Scientist: The target is a DUF4304 domain-containing protein from Bacillales.

Target sequence: MESNQRKMMDNALKKIVTPVLRKQEFKGSFPHFRRTNEKIIDLITIQFNRWGGSIVVELATCPIEGVTMSWGEKIPPNKATAHHLNNRFRLGAKSVDEEGIWFDFENAKTEDDFDEIASSVVGLLNTSDRFWISMLLN

Starting minibinder: LEAVEKLLDAKTPDEFVEVGRREFQRAYEALPPEEREEFDIAFHKGAMEALRRVAAKHGWDEWDADWVYGQVIDIKSEVVKANQ

The two are predicted to dock like this:
Amino acid sequence: MESNQRKMMDNALKKIVTPVLRKQEFKGSFPHFRRTNEKIIDLITIQFNRWGGSIVVELATCPIEGVTMSWGEKIPPNKATAHHLNNRFRLGAKSVDEEGIWFDFENAKTEDDFDEIASSVVGLLNTSDRFWISMLLN
Amino acid sequence: LEAVEKLLDAKTPDEFVEVGRREFQRAYEALPPEEREEFDIAFHKGAMEALRRVAAKHGWDEWDADWVYGQVIDIKSEVVKANQ
């Protein structure tokens, strides 16, 4: 059974985060977004934390041709997600090995509370250029 | 595959992941190295089909189904790291 908080968080993310990702030229829909450039595909996967009321945001890149999993499954570029890459970067972390930010909504009650949390995700997405640029230059 | 049959009996997303990790680790560690690739292939193909059926059977929402999908993908890398 889906919790009311989780549904409200989902609604706020779709309302506030999706337009920002579109302006950054990402395509797709929750929970997976893709932005293809000349050389690689930028990937964003958004996850609810099963243990509590929080979300995490995973960033990754994959080759323009997609990913072949170790068990032989070929993931085409239009279906690739951060799940398919081992080297994932959590939004808010300083490096690949860091845990990143869990965007906590346990105490959120009103629509404004959830909107504030979704806005903090936007703020950090706007500072992810360092990650994307480093992957593009390589 | 016995590990996959146990996955079909899971009722919750957390149970599916727990069973999957436990059964994969047990079988993978018991196999000689030259048989591990074949097991990996069979397990992941079967686990993905089991996930589809179990999620539909119990009405998991897309967020839960996607979370389980990511956990299943990560099972092998978690076991490989633990054995290093």

Colleague: All structures and outcomes here are computed predictions, not experimental measurements.

Scientist: The first step is D40A+W63N. The binder's D40 grazes target S70 and W71, while its W63 packs against target D10, F30, P31, I46 and F48. Is the pair expected to be affinity-enhancing or affinity-reducing?

Colleague: Expected to be strongly reducing, with no reliable bound structure. Losing the broad tryptophan contact might contribute, but the mutations can't be separated. The starting design remains the current lead.

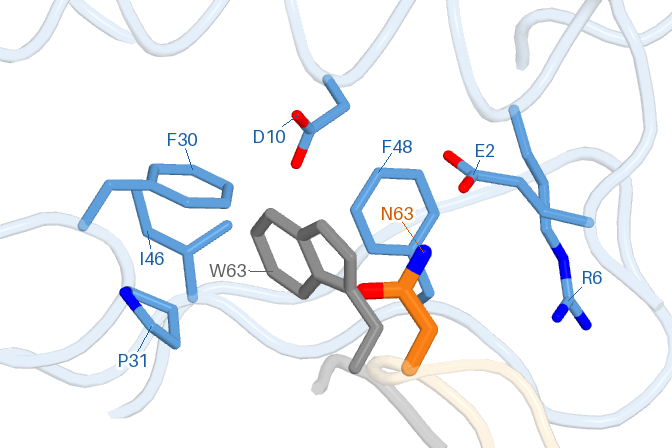
W63N near target F30, P31 and F48, with the old side chain gray, the new one orange and target residues blue. Dashes in these pictures mark polar contacts in a single prediction; the text follows the consensus of the predictions, so the two can differ.

Scientist: Binder I41 rests on target W71, and D74 forms a salt bridge with target R88. Can you tell me whether I41V+D74S improves or worsens predicted binding?

Colleague: Neither; it looks neutral, so the lead stays. Valine still reaches W71, while serine only brushes target H83 and R88. That salt bridge seems dispensable here.

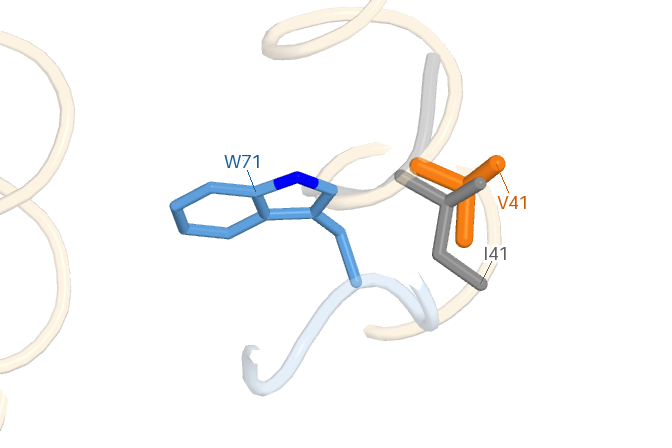
I41V beside target W71.

Scientist: W67, in the binder's fourth helix, lies against target R50. How does W67E look for binding?

Colleague: Very poor; predicted binding deteriorates sharply, so we drop it. No dependable pose emerges. Glutamate could in principle pair with arginine, but probably can't replace the broad surface of an aromatic ring.

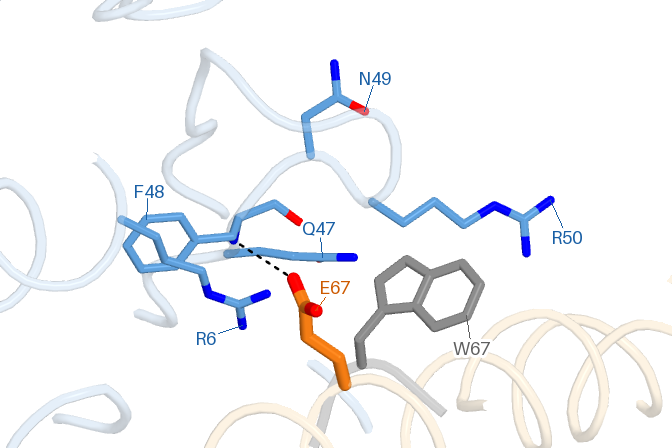
W67E near target Q47 and R50.

Scientist: K76, on the same helix, has no stable target contact. Is the K76M variant predicted to bind worse than the current lead?

Colleague: No, it's better, and becomes the lead. Methionine packs on target W71, plausibly because a flexible, nonpolar chain suits that ring. Binder D40 also settles against W71, while I41 leaves it and joins E37 at target G72.

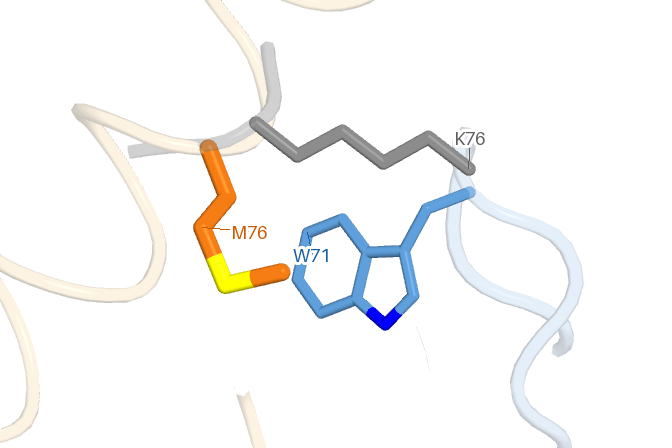
K76M beside target W71, with the old binder overlaid on the new pose.

Scientist: Binder V80 packs against target S70. Is V80A expected to raise or lower affinity?

Colleague: Expected to lower it greatly, so valine stays. Alanine scarcely reaches S70, and the contacts with target G72 disappear. Valine's bulk may help seat this end of the binder.

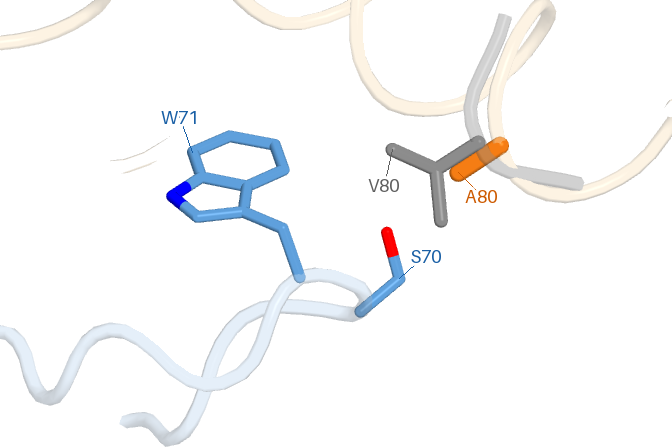
V80A near target S70 and W71.

Scientist: Binder E37 touches target G72. D66 packs on target P31 and H83 and hydrogen-bonds to H32 and H83. Does E37P+D66S improve or worsen predicted binding?

Colleague: Worsens it, and the lead is unchanged. Proline only skims target W71, and serine hardly reaches the histidines. The lost hydrogen bonds could be responsible, as could proline disturbing the binder's third helix.

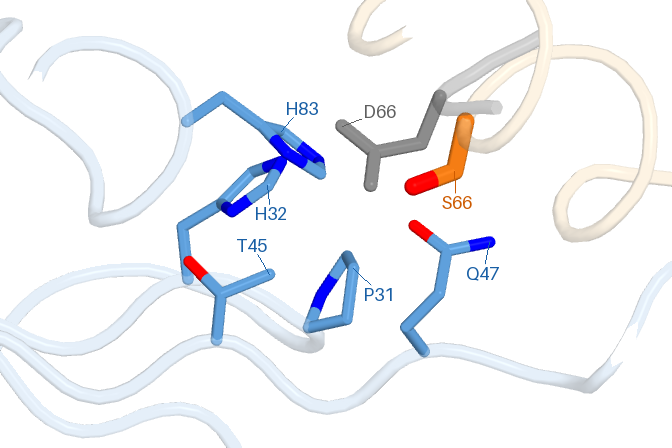
D66S near target P31, H32 and H83.

Scientist: Binder D64 forms salt bridges with target R6 and R50, and I73 sits against target W71, H83 and H84. How does D64W+I73F look?

Colleague: Poor; predicted binding falls steeply, and we discard it. Without a trustworthy pose I can only guess that one or both larger rings crowd the interface.

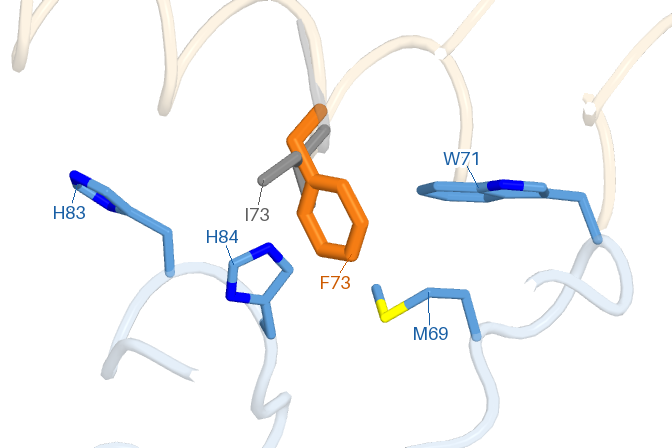
I73F near target W71, H83 and H84, with the variant overlaid on the earlier design's pose.

Scientist: Next is E37Q+W63N. Binder E37 touches target G72, and W63 covers the target patch around F48, now with a hydrogen bond to D10. Is this variant predicted to bind worse than the lead?

Colleague: No, it's better, and both mutations carry forward. Q37 only grazes target W71 and G72. N63 keeps the D10 bond and F48 contact, while binder W67 gains target W51 and V80 gains W71. W63N also appeared in the first step, so its effect may depend on the surrounding sequence, and neither mutation earns sole credit.

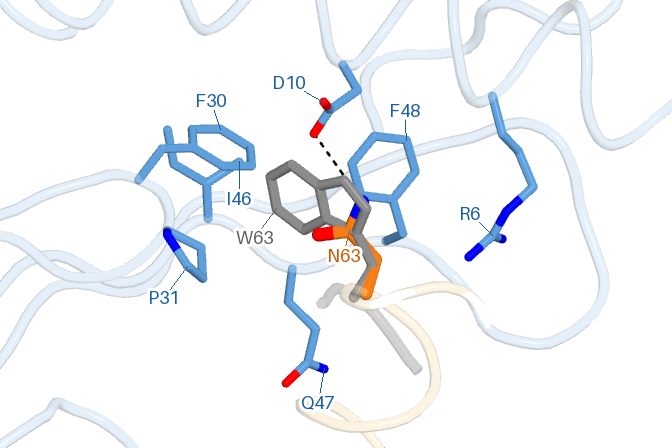
W63N near target D10 and F48.

Scientist: Binder D61, in a loop, pairs with target R6. S77 lightly touches target M69, S70, W71 and N86. Is D61V+S77G expected to enhance or reduce affinity?

Colleague: Expected to reduce it greatly, so neither is kept. Valine loses the salt bridge, glycine only brushes S70 and W71, and binder H44 loses its packing on W71. The missing charge or a glycine-loosened helix could explain it.

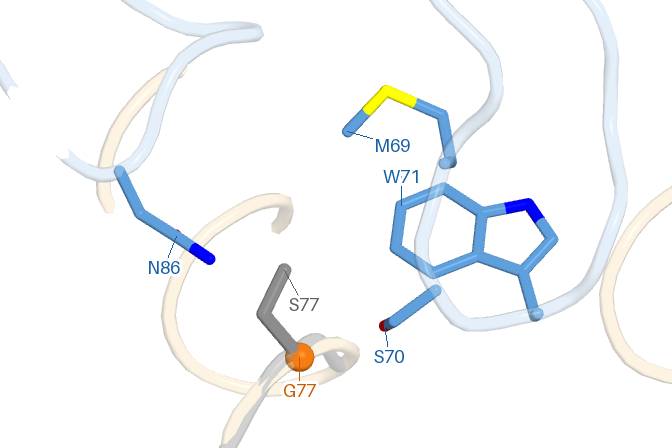
S77G near target M69, S70, W71 and N86.

Scientist: Binder K45 just reaches target E73, and V80 rests on target S70 and W71. Does K45L+V80L help or hurt predicted binding?

Colleague: Hurts it badly; the lead stands. L80 keeps both partners, but L45 has no stable contact, and binder I41 and H44 lose their packing on E73. Perhaps lysine's charge holds the third helix near that glutamate, or leucine's shape at 80 shifts the fit.

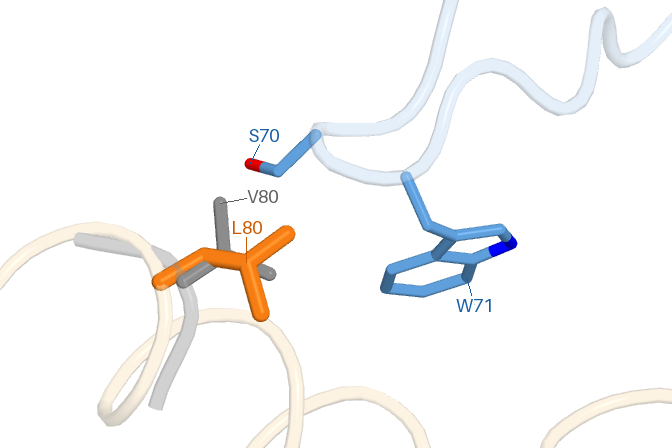
V80L beside target S70 and W71.

Scientist: Back to binder S77, with its faint contacts around target S70 and N86. How does S77D look?

Colleague: Poor; predicted binding deteriorates heavily, and we leave it. Aspartate hydrogen-bonds to S70 and N86, but binder D66 loses its packing and backbone hydrogen bond with target H83. The new bonds may pull the helix out of place, or fail to repay partly burying a charge.

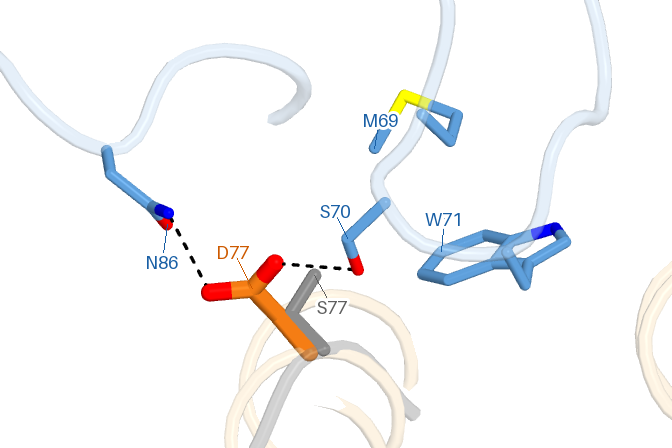
S77D near target S70 and N86.

Scientist: Binder D40 packs on target W71, and S77 grazes the same region. Is D40G+S77V predicted to bind worse than the lead?

Colleague: No, it's better, and takes over as lead. G40 barely reaches target W71 and E73, V77 keeps serine's light contacts, and binder Q37 now packs on target G72. The contacts explain little. Removing an acid near E73 or adding nonpolar surface near M69 might help.

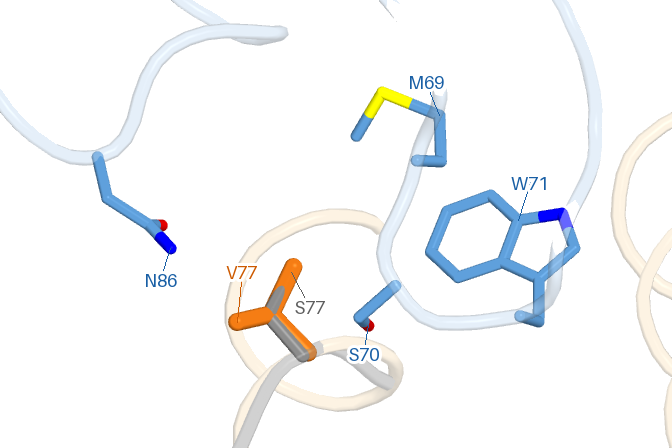
S77V near target M69, S70, W71 and N86.

Scientist: Binder Y69 lies against target H83 and H84, hydrogen-bonding to H84. Is Y69H expected to be enhancing or reducing?

Colleague: Expected to be neither, so tyrosine stays. Histidine retains only H83, and binder I73 shifts from target W71 to H83. A smaller ring apparently suffices.

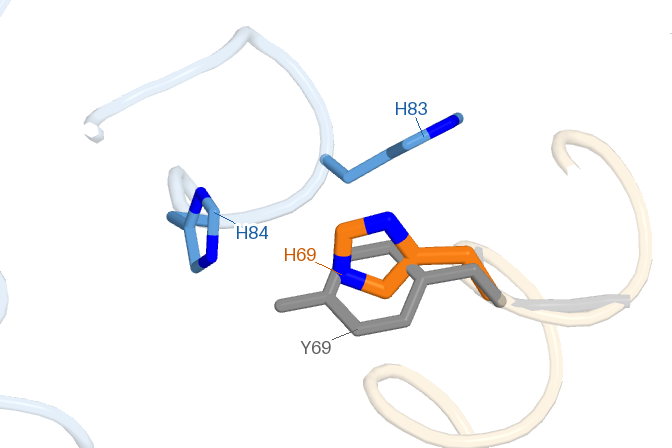
Y69H beside target H83 and H84.

Scientist: Binder N63 hydrogen-bonds to target D10 and touches F48, while W67 packs on target Q47 and R50. Does N63D+W67Q improve or worsen predicted binding?

Colleague: Worsens it greatly, so both are dropped. D63 puts a negative charge beside D10. Q67 touches R50 and hydrogen-bonds to its backbone, but loses Q47. Charge repulsion and the missing ring are both plausible causes, the latter consistent with W67E.

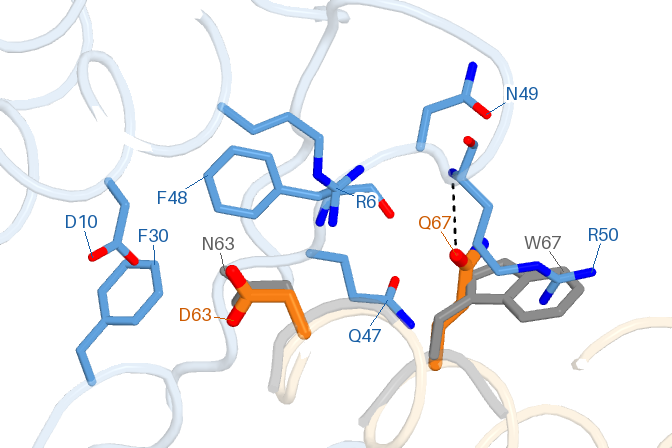
N63D+W67Q near target D10, Q47, F48 and R50.

Scientist: Binder D66 hydrogen-bonds to target H32 and H83. How does D66F look on its own?

Colleague: Poor; predicted binding drops sharply, and aspartate stays. Phenylalanine packs on target H32, T45, Q47 and H83 and keeps the backbone bond, but can't make the side-chain hydrogen bonds. The binder's N63 also loses its bond to D10, and D64 its bridge to R6. Extra packing seems a poor substitute for polar pairing here.

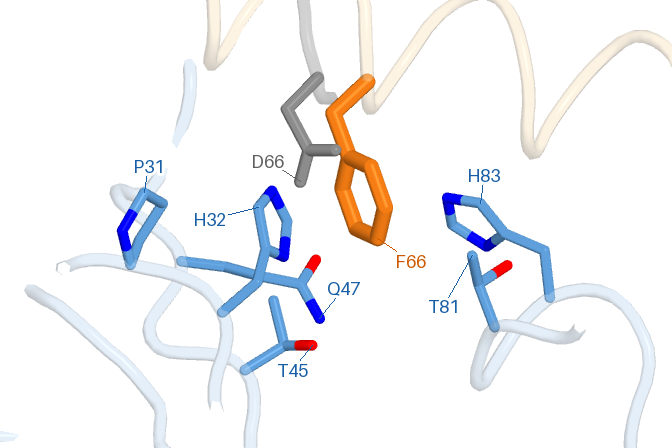
D66F near target H32, T45, Q47 and H83.

Scientist: Binder D64 bridges target R6 and R50, and V80 touches target S70 and W71. Is D64M+V80I predicted to bind worse than the lead?

Colleague: No, they're comparable, and the lead holds. Methionine gives up both salt bridges but packs on R50. Isoleucine keeps valine's contacts, perhaps helped by the same branching near the backbone.

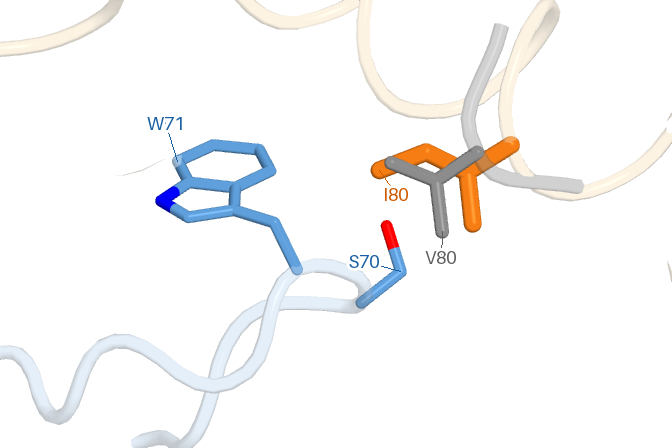
V80I beside target S70 and W71.

Scientist: D14, in the binder's second helix, pairs with target R50 and touches W51, while D64 bridges R6 and R50. Is D14Y+D64Q expected to enhance or reduce affinity?

Colleague: Expected to do neither, so it isn't adopted. Tyrosine packs on R50, glutamine only brushes R6, and binder P13 loses its R50 contact. Salt bridges to R50 appear optional, possibly because packing can stand in.

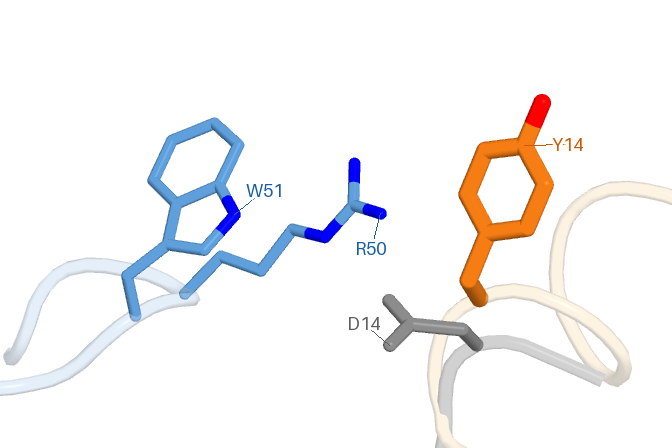
D14Y beside target R50 and W51.

Scientist: Which design is best overall?

Colleague: The one carrying E37Q+D40G+W63N+K76M+S77V. It is predicted to bind far better than the start, with a confidently modelled interface.

Final sequence: LEAVEKLLDAKTPDEFVEVGRREFQRAYEALPPEERQEFGIAFHKGAMEALRRVAAKHGWDENDADWVYGQVIDIMVEVVKANQ

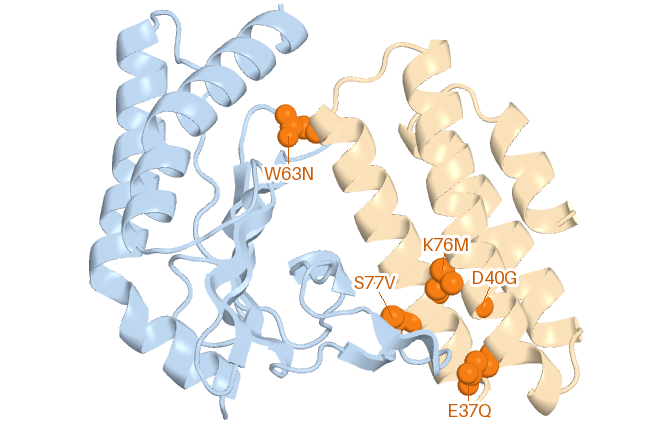
The final complex, with the target pale blue, the binder pale orange and side chains that differ from the start as orange spheres.

Scientist: So what does this target want from a binder?

Colleague: The predictions favor a fourth helix with tryptophan at 67 against target Q47 and R50, aspartate at 66 bonding to target H32 and H83, and methionine at 76 on target W71. Position 80 suits valine or isoleucine beside target S70 and W71. The best design also has asparagine at 63 facing target D10, valine at 77, and third-helix I41 and H44 against target E73, though none is tested alone.

The salt bridges from binder 14, 64 and 74 look replaceable, as does the hydrogen bond from 69. The predictions disfavor glutamate at 67, phenylalanine at 66, aspartate at 77 and alanine at 80. On evidence from paired mutations only, they also caution against an acid at 63 and against removing binder K45 or D61.